# Reshaping a nanobody against type II secretion system protein N

The target is type II secretion system protein N from *Rhodanobacter* sp. 115, possibly just one domain of it. The site spans several strands and nearby loops, with acidic side chains and histidines among its residues.

Target sequence: MGARVQGIWPMQLDADAQWQNVSVDENGRRVTLGNFHLHAQGNGGVIQLELGDDGTGPLQAAGHASLSPLSWRYTLVLKPRTNDPALRQWLAGFGKLAPDGSLQLHGSGGLARLTSRMEQ

The binder is a 126-residue nanobody that starts out touching this site through its CDR2 and CDR3 loops.

Starting sequence: QVQLQESGGGLVQAGGSLRLSCAASERIFSRYNMGWFRQGPGKEREFAAAIKRRFGFTYYADSVKGRFTISRDNDKNTVYLQMNSLKPDDTAVYYCAAIDFLSPGLFDDEDDYDYWGQGTQVTVSS

Computed backbone of the complex, before any changes:
């Protein structure tokens, strides 16, 4: 058995995805981001996602997410390896860059988001 | 408490090669990404290389890229650092370190690493 599912939700999962030569458009200019991989590991109804770059491209990436039927949460850190102004401009569109040029993003939703607000 | 144990340090002439090993517990290899840091005489400890527990992707400091190769052997729970074309500036104590795969940080920040070995001395003579 490769995967087990209860209802529409996978109770066990081990899957990989990859993207190569990812690029985006920034004001008519193509900006290369590089190569990325995703690993999804699910057990007991919680899916853990790990995202990263492969170490070779212009953008460093490290991300983690937890998914369940009722909630989701993620963190993501992005940092250029190069001094390409277009890459920095593209990143700045998502939030304020730290002094070292990195961008940190996070989010959550579902019932976990409500619980987090109550704890603050 | 599980520890990391480095070995393979020593004295080598410039231009030579050396391979460091870091033995870890199975628990560390199942959950942690592994890295190598180094601290030269009178310098701050700096990142050298890291390898992910899954996919085997590798990351290098610019100062060692092309000369050092990090690898892992999951059957032996061991990470290796193959150091070629060694220079006197590579003289340092080399530390193995482990970072939780769920850590949100990048690999080059030593403050994100949970476990550290005792270090092994590498000396490169001119």
């Amino acid at each position: 058995m490769g995967a087990r599912v209860q209802g529409i939700w996978p109770m066990q999962l081990d899957a990989d995805a990859q993207w190569q030569n990812v690029s985006v458009d920034e004001n008519g200019r193509r900006v290369t981001l590089g190569n990325f991989h995703l690993h999804a590991q699910g057990n007991g109804g919680v899916i853990q996602l790990e995202l990263g770059d492969d170490g070779t491209g212009p953008l460093q990436a490290a991300g983690h997410a937890s998914l369940s039927p009722l909630s989701w949460r993620y963190t993501l850190v992005l940092k250029p390896r190069t001094n390409d102004p277009a890459l920095r401009q593209w990143l700045a569109g998502f939030g304020k860059l730290a002094p070292d040029g990195s961008l940190q993003l996070h989010g959550s939703g579902g019932l976990a988001r409500l619980t987090s607000r109550m704890e603050q | 408490q599980v520890q990391l144990q480095e070995s393979g340090g020593g004295l080598v002439q410039a231009g030579g090669s050396l391979r460091l090993s870091c033995a870890a517990s199975e628990r560390i290899f199942s959950r942690y990404n592994m890295g190598w840091f180094r601290q030269g005489p009178g310098k701050e400890r700096e990142f050298a290389a890291a390898i992910k527990r899954r996919f085997g992707f590798t990351y290098y400091a610019d100062s060692v890229k092309g000369r050092f190769t990090i690898s892992r052997d999951n059957d032996k729970n061991t990470v290796y650092l193959q150091m070629n074309s060694l220079k006197p500036d590579d003289t340092a104590v080399y530390y193995c370190a482990a970072i939780d795969f769920l850590s949100p940080g990048l690999f080059d920040d030593e403050d994100d690493y949970d476990y550290w070995g005792q270090g092994t001395q590498v000396t490169v003579s001119s």

Residues are numbered sequentially along each chain, not by an antibody scheme, and every swap is in the binder. All structures and binding effects here, however believable, are computed predictions rather than measurements.

## Tryptophan in place of Phe55

Phe55 in CDR2 rests against the target's Asp16 and His37. What does a larger ring do here?

The variant outperforms the starting design in silico and is kept. Tryptophan also reaches the target's Leu38 and His39, and the wider coverage probably outweighs the loss of binder Arg54's hydrogen bond to His39.

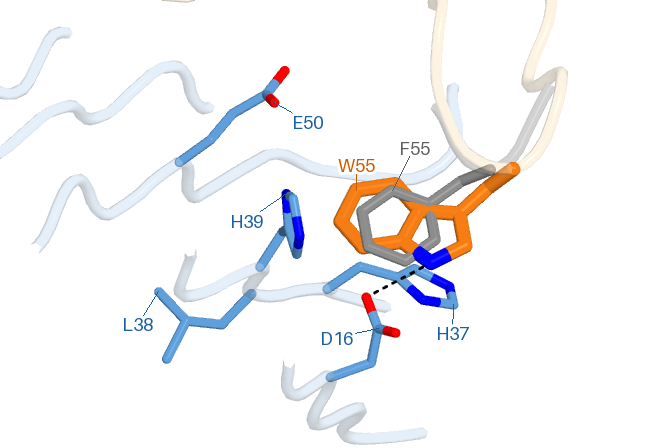
Tryptophan (orange) in place of Phe55 (gray), with target Asp16, His37, Leu38, His39 and Glu50 (blue). In every panel, a dashed line is a polar contact in that particular model; the discussion ignores those that don't recur across predictions.

## Arginine in place of Lys52

Lys52 in CDR2 forms a salt bridge with the target's Glu50. Does it matter which base supplies the charge?

In silico, arginine outperforms lysine by a wide margin and is carried forward. The bridge remains, binder Trp55 shifts from the target's Asp16 to Glu50, and binder Asp108 pairs with target Lys79. Arginine's broad, flat tip may seat the loops better.

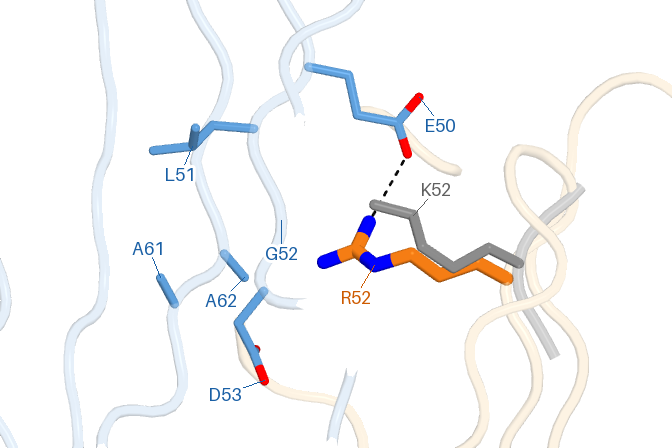
Arginine in place of Lys52, near target Glu50, Asp53 and Ala61.

## Arginine in place of Thr58

Thr58 in CDR2 only grazes the target's Asp54 and Gly55. What comes of a positive charge here?

The variant runs about level with the best design so far in silico and is set aside. Arginine also merely brushes those residues, apparently without finding a partner.

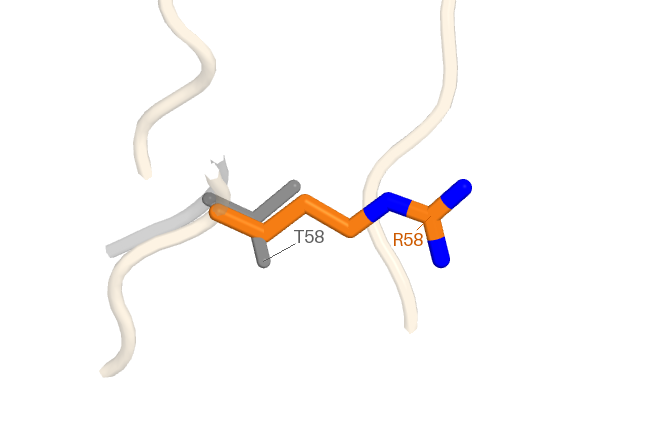
Arginine in place of Thr58, with no target residue near enough to draw.

## Tyrosine in place of Phe57, glutamine in place of Leu102

Phe57 in CDR2 lies against the target's His37, Asp53 and Asp54, and Leu102 in CDR3 against its His64. What if both become more polar?

The pair outperforms the best design so far in silico, and both swaps stay. Tyr57 hydrogen-bonds to target Gln18 and His37, and Gln102 to target Gln48 and His64, although binder Arg54 loses its salt bridges to target Asp14 and Asp16. Polar groups plausibly suit these polar neighbours, but neither swap can be credited alone.

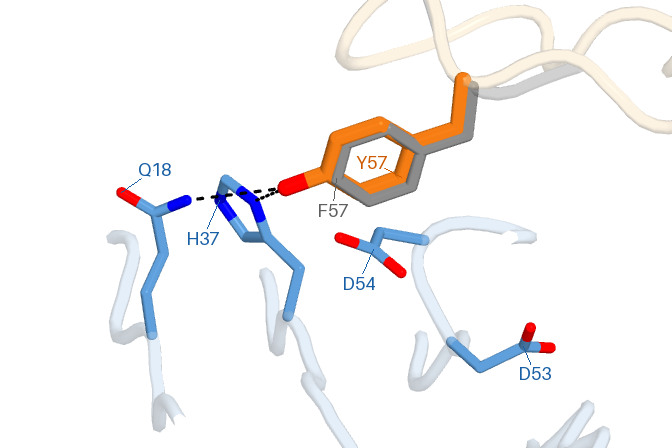
Tyrosine in place of Phe57, near target Gln18, His37, Asp53 and Asp54.

## Leucine in place of Tyr59

Tyr59 in CDR2 hydrogen-bonds to the backbone of target Asp53 and leans on Asp53 and Gly55. How does a purely hydrophobic side chain fare?

It underperforms badly in silico, so tyrosine stays. Leucine, with no hydroxyl to offer, just skims target Arg81, and binder Arg52 loses its bridge to target Glu50. Tyrosine may help hold CDR2 in position.

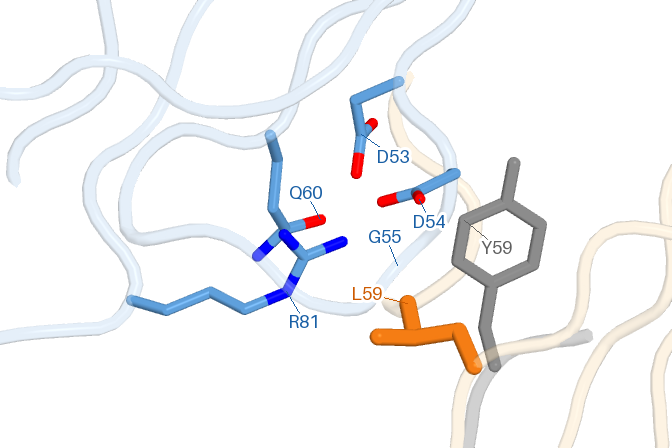
Leucine in place of Tyr59, near target Asp53, Gly55 and Arg81.

## Lysine in place of Leu106

Leu106 in CDR3 sits against the target's Gln60, Ala61, Val77 and Lys79. What happens when it carries a charge?

This variant outperforms its parent in silico and becomes the best design so far. Lysine still lies along target Lys79, while its tip forms a salt bridge with target Asp100 and a hydrogen bond with Ser102, the likely source of the gain. Binder Pro104 also settles onto target Ala62, Gly63 and His64.

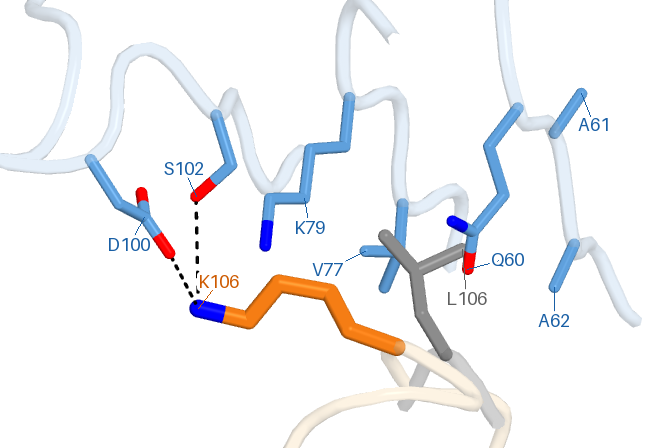
Lysine in place of Leu106, near target Val77, Lys79, Asp100 and Ser102.

## Phenylalanine in place of Trp55

Trp55 now hydrogen-bonds to the target's Asp16 and His37 and covers His37, Leu38, His39, Glu50 and Leu51. Can the original ring serve in these new surroundings?

The variant heavily underperforms in silico and is dropped. Phenylalanine touches only target His37 and His39, suggesting that tryptophan's breadth and ring NH both count.

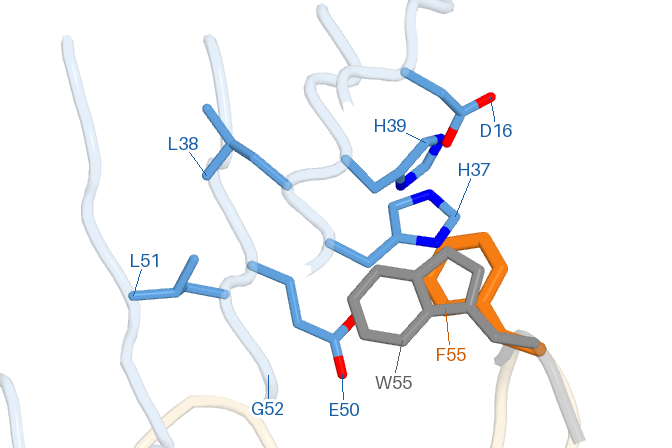
Phenylalanine in place of Trp55, near target Asp16, His37, His39 and Glu50.

## Serine in place of Lys106

Lys106 engages the target's Lys79, Asp100 and Ser102. Will a small polar residue do?

Serine underperforms in silico, and lysine remains. Short and uncharged, serine loses the links to target Asp100 and Ser102, while binder Pro104 lifts off target Ala62, Gly63 and His64. Polarity alone seems insufficient.

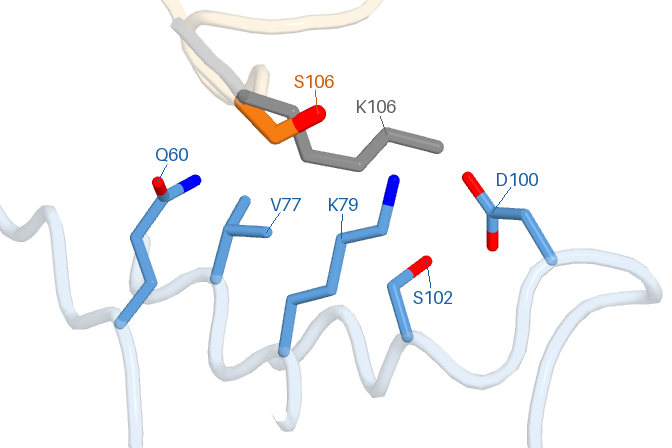
Serine in place of Lys106, near target Lys79, Asp100 and Ser102.

## Proline in place of Arg54, asparagine in place of Phe101

Arg54 in CDR2 rests on and hydrogen-bonds to target His39, while Phe101 in CDR3 contacts target Glu50 and His64. What follows from changing both?

The variant underperforms severely in silico and is discarded. It has no reliable modelled pose, so its contacts cannot be read. Proline might distort CDR2, or the missing ring might matter; the effects cannot be separated.

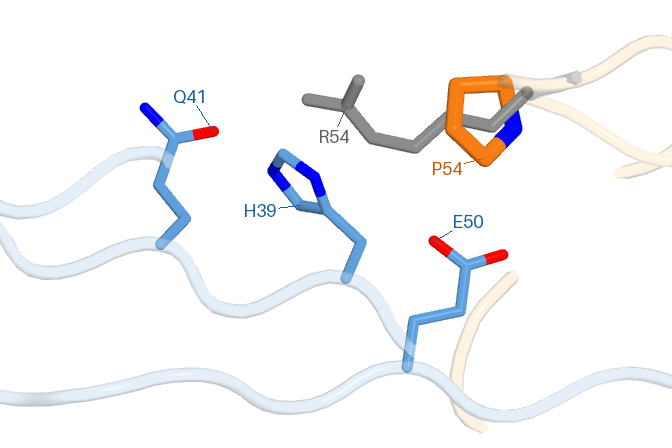
Proline in place of Arg54, laid onto the earlier design's pose, near target His39, Gln41 and Glu50.

## Leucine in place of Trp55

Trp55 spreads across the target from His37 to Glu50. Can a branched side chain take over?

Leucine underperforms by a long way in silico and is not kept. It touches only target His37 and, like phenylalanine, probably offers too little surface and no side-chain hydrogen bond.

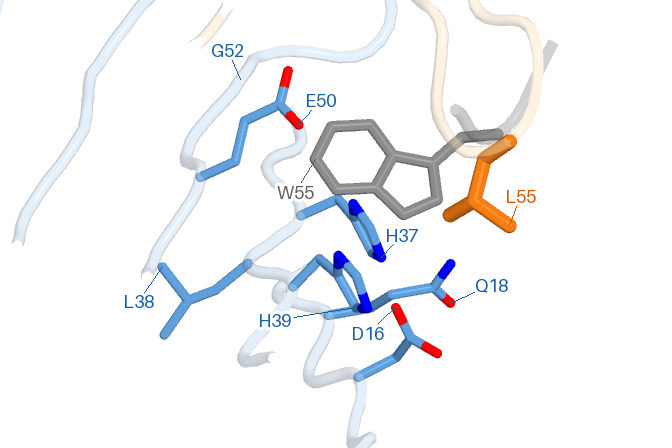
Leucine in place of Trp55, near target Asp16, His37, His39 and Glu50.

## Alanine in place of Tyr59

Tyr59 binds the backbone of target Asp53 and rests on Gly55 in the model. What if it is trimmed to a methyl group?

The variant underperforms in silico, leaving tyrosine in place. Alanine makes no lasting contact, and binder Arg52 turns from target Glu50 to Asp53. That new bridge may explain why alanine costs less than leucine.

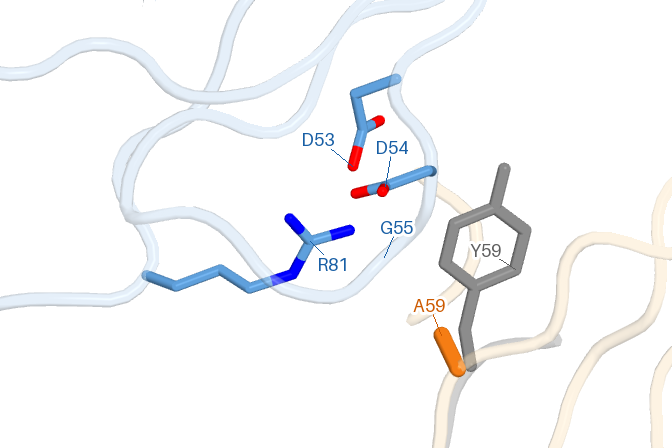
Alanine in place of Tyr59, near target Asp53, Asp54 and Gly55.

## Lysine in place of Phe101, asparagine in place of Pro104

Within CDR3, Phe101 meets the target's Glu50 and His64, and Pro104 covers its Ala62, Gly63, His64 and Thr75. How do polar replacements compare?

Together they underperform sharply in silico, and neither is kept. Lys101 makes only a backbone hydrogen bond to target His64, and Asn104 has no stable contact. Lost packing is the likely cause, though each swap's share is unknown.

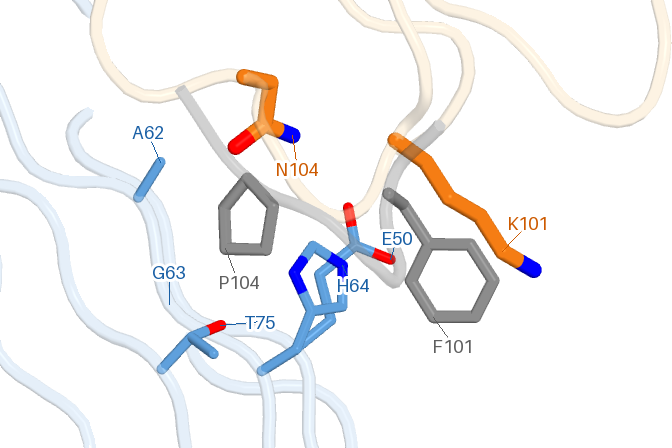
Lysine in place of Phe101 and asparagine in place of Pro104, near target Glu50, Ala62, His64 and Thr75.

## Lysine in place of Tyr59

Tyr59 contacts target Asp53 and Gly55, in an acidic stretch. Does a base suit it?

In silico the variant greatly underperforms, yields no trustworthy pose and is dropped. As with leucine and alanine, the missing ring and hydroxyl may be responsible.

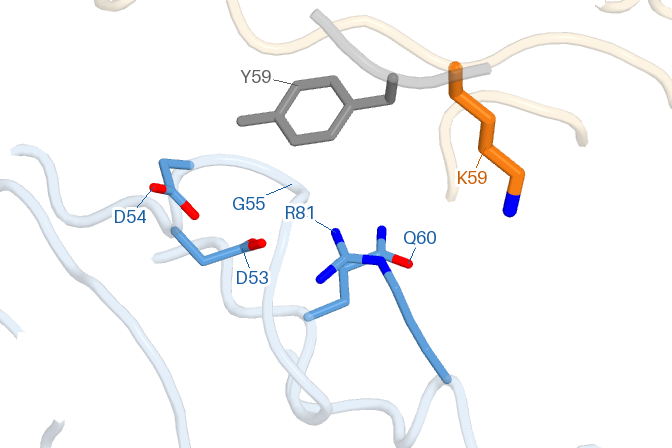
Lysine in place of Tyr59, near target Asp53, Asp54 and Arg81.

## Phenylalanine in place of both Trp55 and Tyr57

Both residues hydrogen-bond to target His37, with Trp55 also bonding to Asp16 and Tyr57 to Gln18. Are plain rings enough?

The pair underperforms steeply in silico and is set aside. Both rings still touch the target, but those hydrogen bonds vanish. Phenylalanine at 55 was already very costly alone, so this says little about position 57.

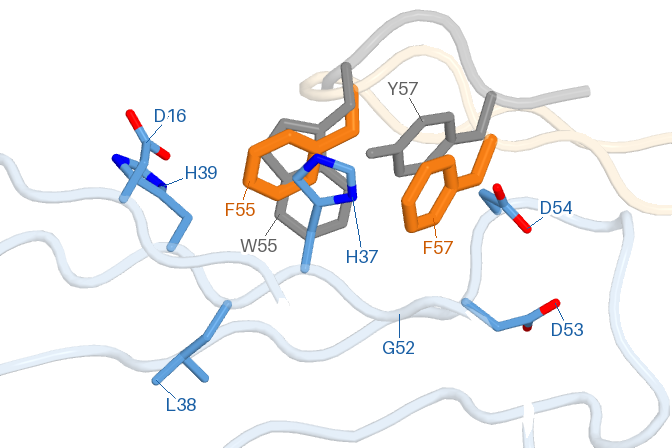
Phenylalanine in place of Trp55 and Tyr57, near target Asp16, His37, His39 and Asp53.

## Lysine in place of Arg52

Arg52 pairs with target Glu50. After the intervening swaps, are the two bases interchangeable?

Lysine underperforms by a large margin in silico, so arginine stays. The salt bridge survives, and the contacts do not explain the gap.

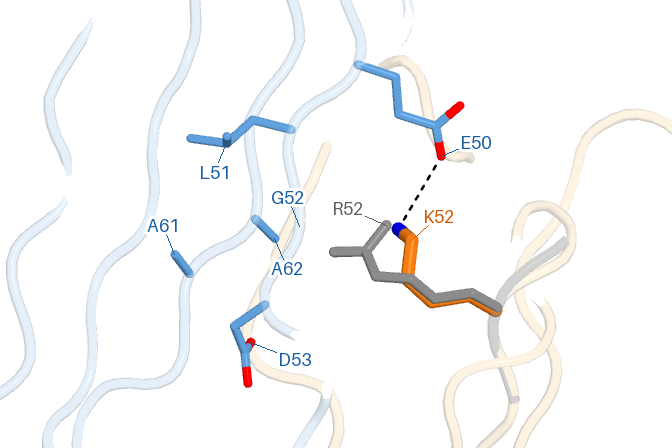
Lysine in place of Arg52, near target Glu50, Asp53 and Ala61.

## Methionine in place of Asp108

Asp108 in CDR3 forms a salt bridge with target Lys79. What does a neutral side chain do?

It underperforms in silico and is not adopted. Methionine finds no steady partner, and binder Phe107 loses its backbone hydrogen bond to target Gln60. The charge pair probably steadies this stretch of loop.

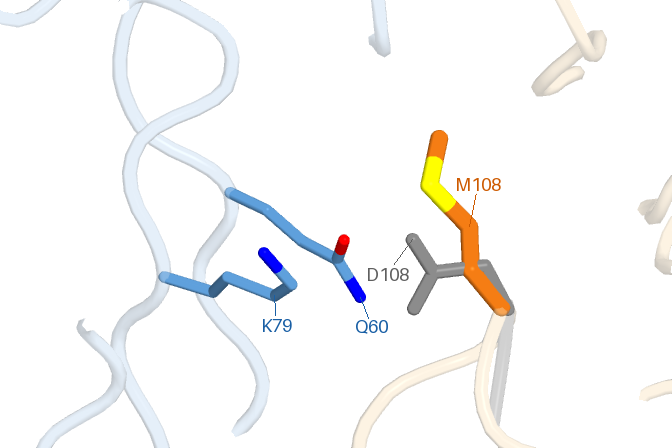
Methionine in place of Asp108, near target Gln60 and Lys79.

## The final design

The best design overall carries Arg52, Trp55, Tyr57, Gln102 and Lys106. It far outperforms the start in silico, with a confidently predicted interface.

Final sequence: QVQLQESGGGLVQAGGSLRLSCAASERIFSRYNMGWFRQGPGKEREFAAAIRRRWGYTYYADSVKGRFTISRDNDKNTVYLQMNSLKPDDTAVYYCAAIDFQSPGKFDDEDDYDYWGQGTQVTVSS

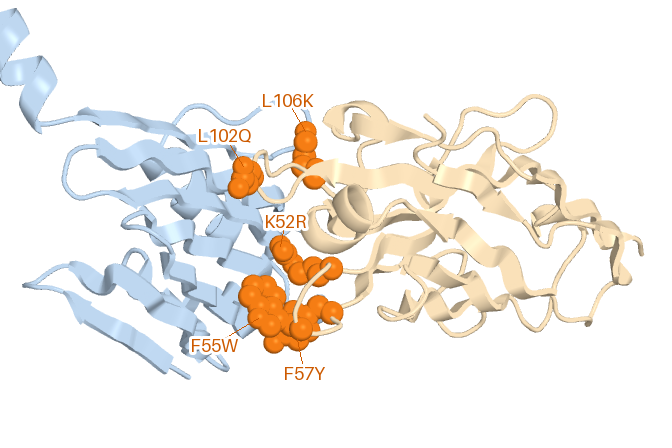
The final complex, with the target pale blue, the binder pale orange and the changed side chains as orange spheres.

## What this target wants from a binder

In CDR2, the predictions favor arginine at 52, joining binder Arg53 at the target's Glu50, and aromatic residues that also hydrogen-bond: tryptophan at 55 over target His37 to His39, and tyrosine at 59 against the backbone of target Asp53.

In CDR3, they favor complementary charges, with lysine at 106 for target Asp100 and aspartate at 108 for target Lys79. Binder Tyr57 and Gln102 are supported only as a pair, and the case for keeping Arg54, Phe101 and Pro104 also rests on double swaps.

The predictions argue against smaller side chains at 55, loss of tyrosine at 59, lysine at 52, and uncharged residues at 106 or 108. Positive charge is no general remedy on this acidic site: it appears to help where it reaches a specific partner.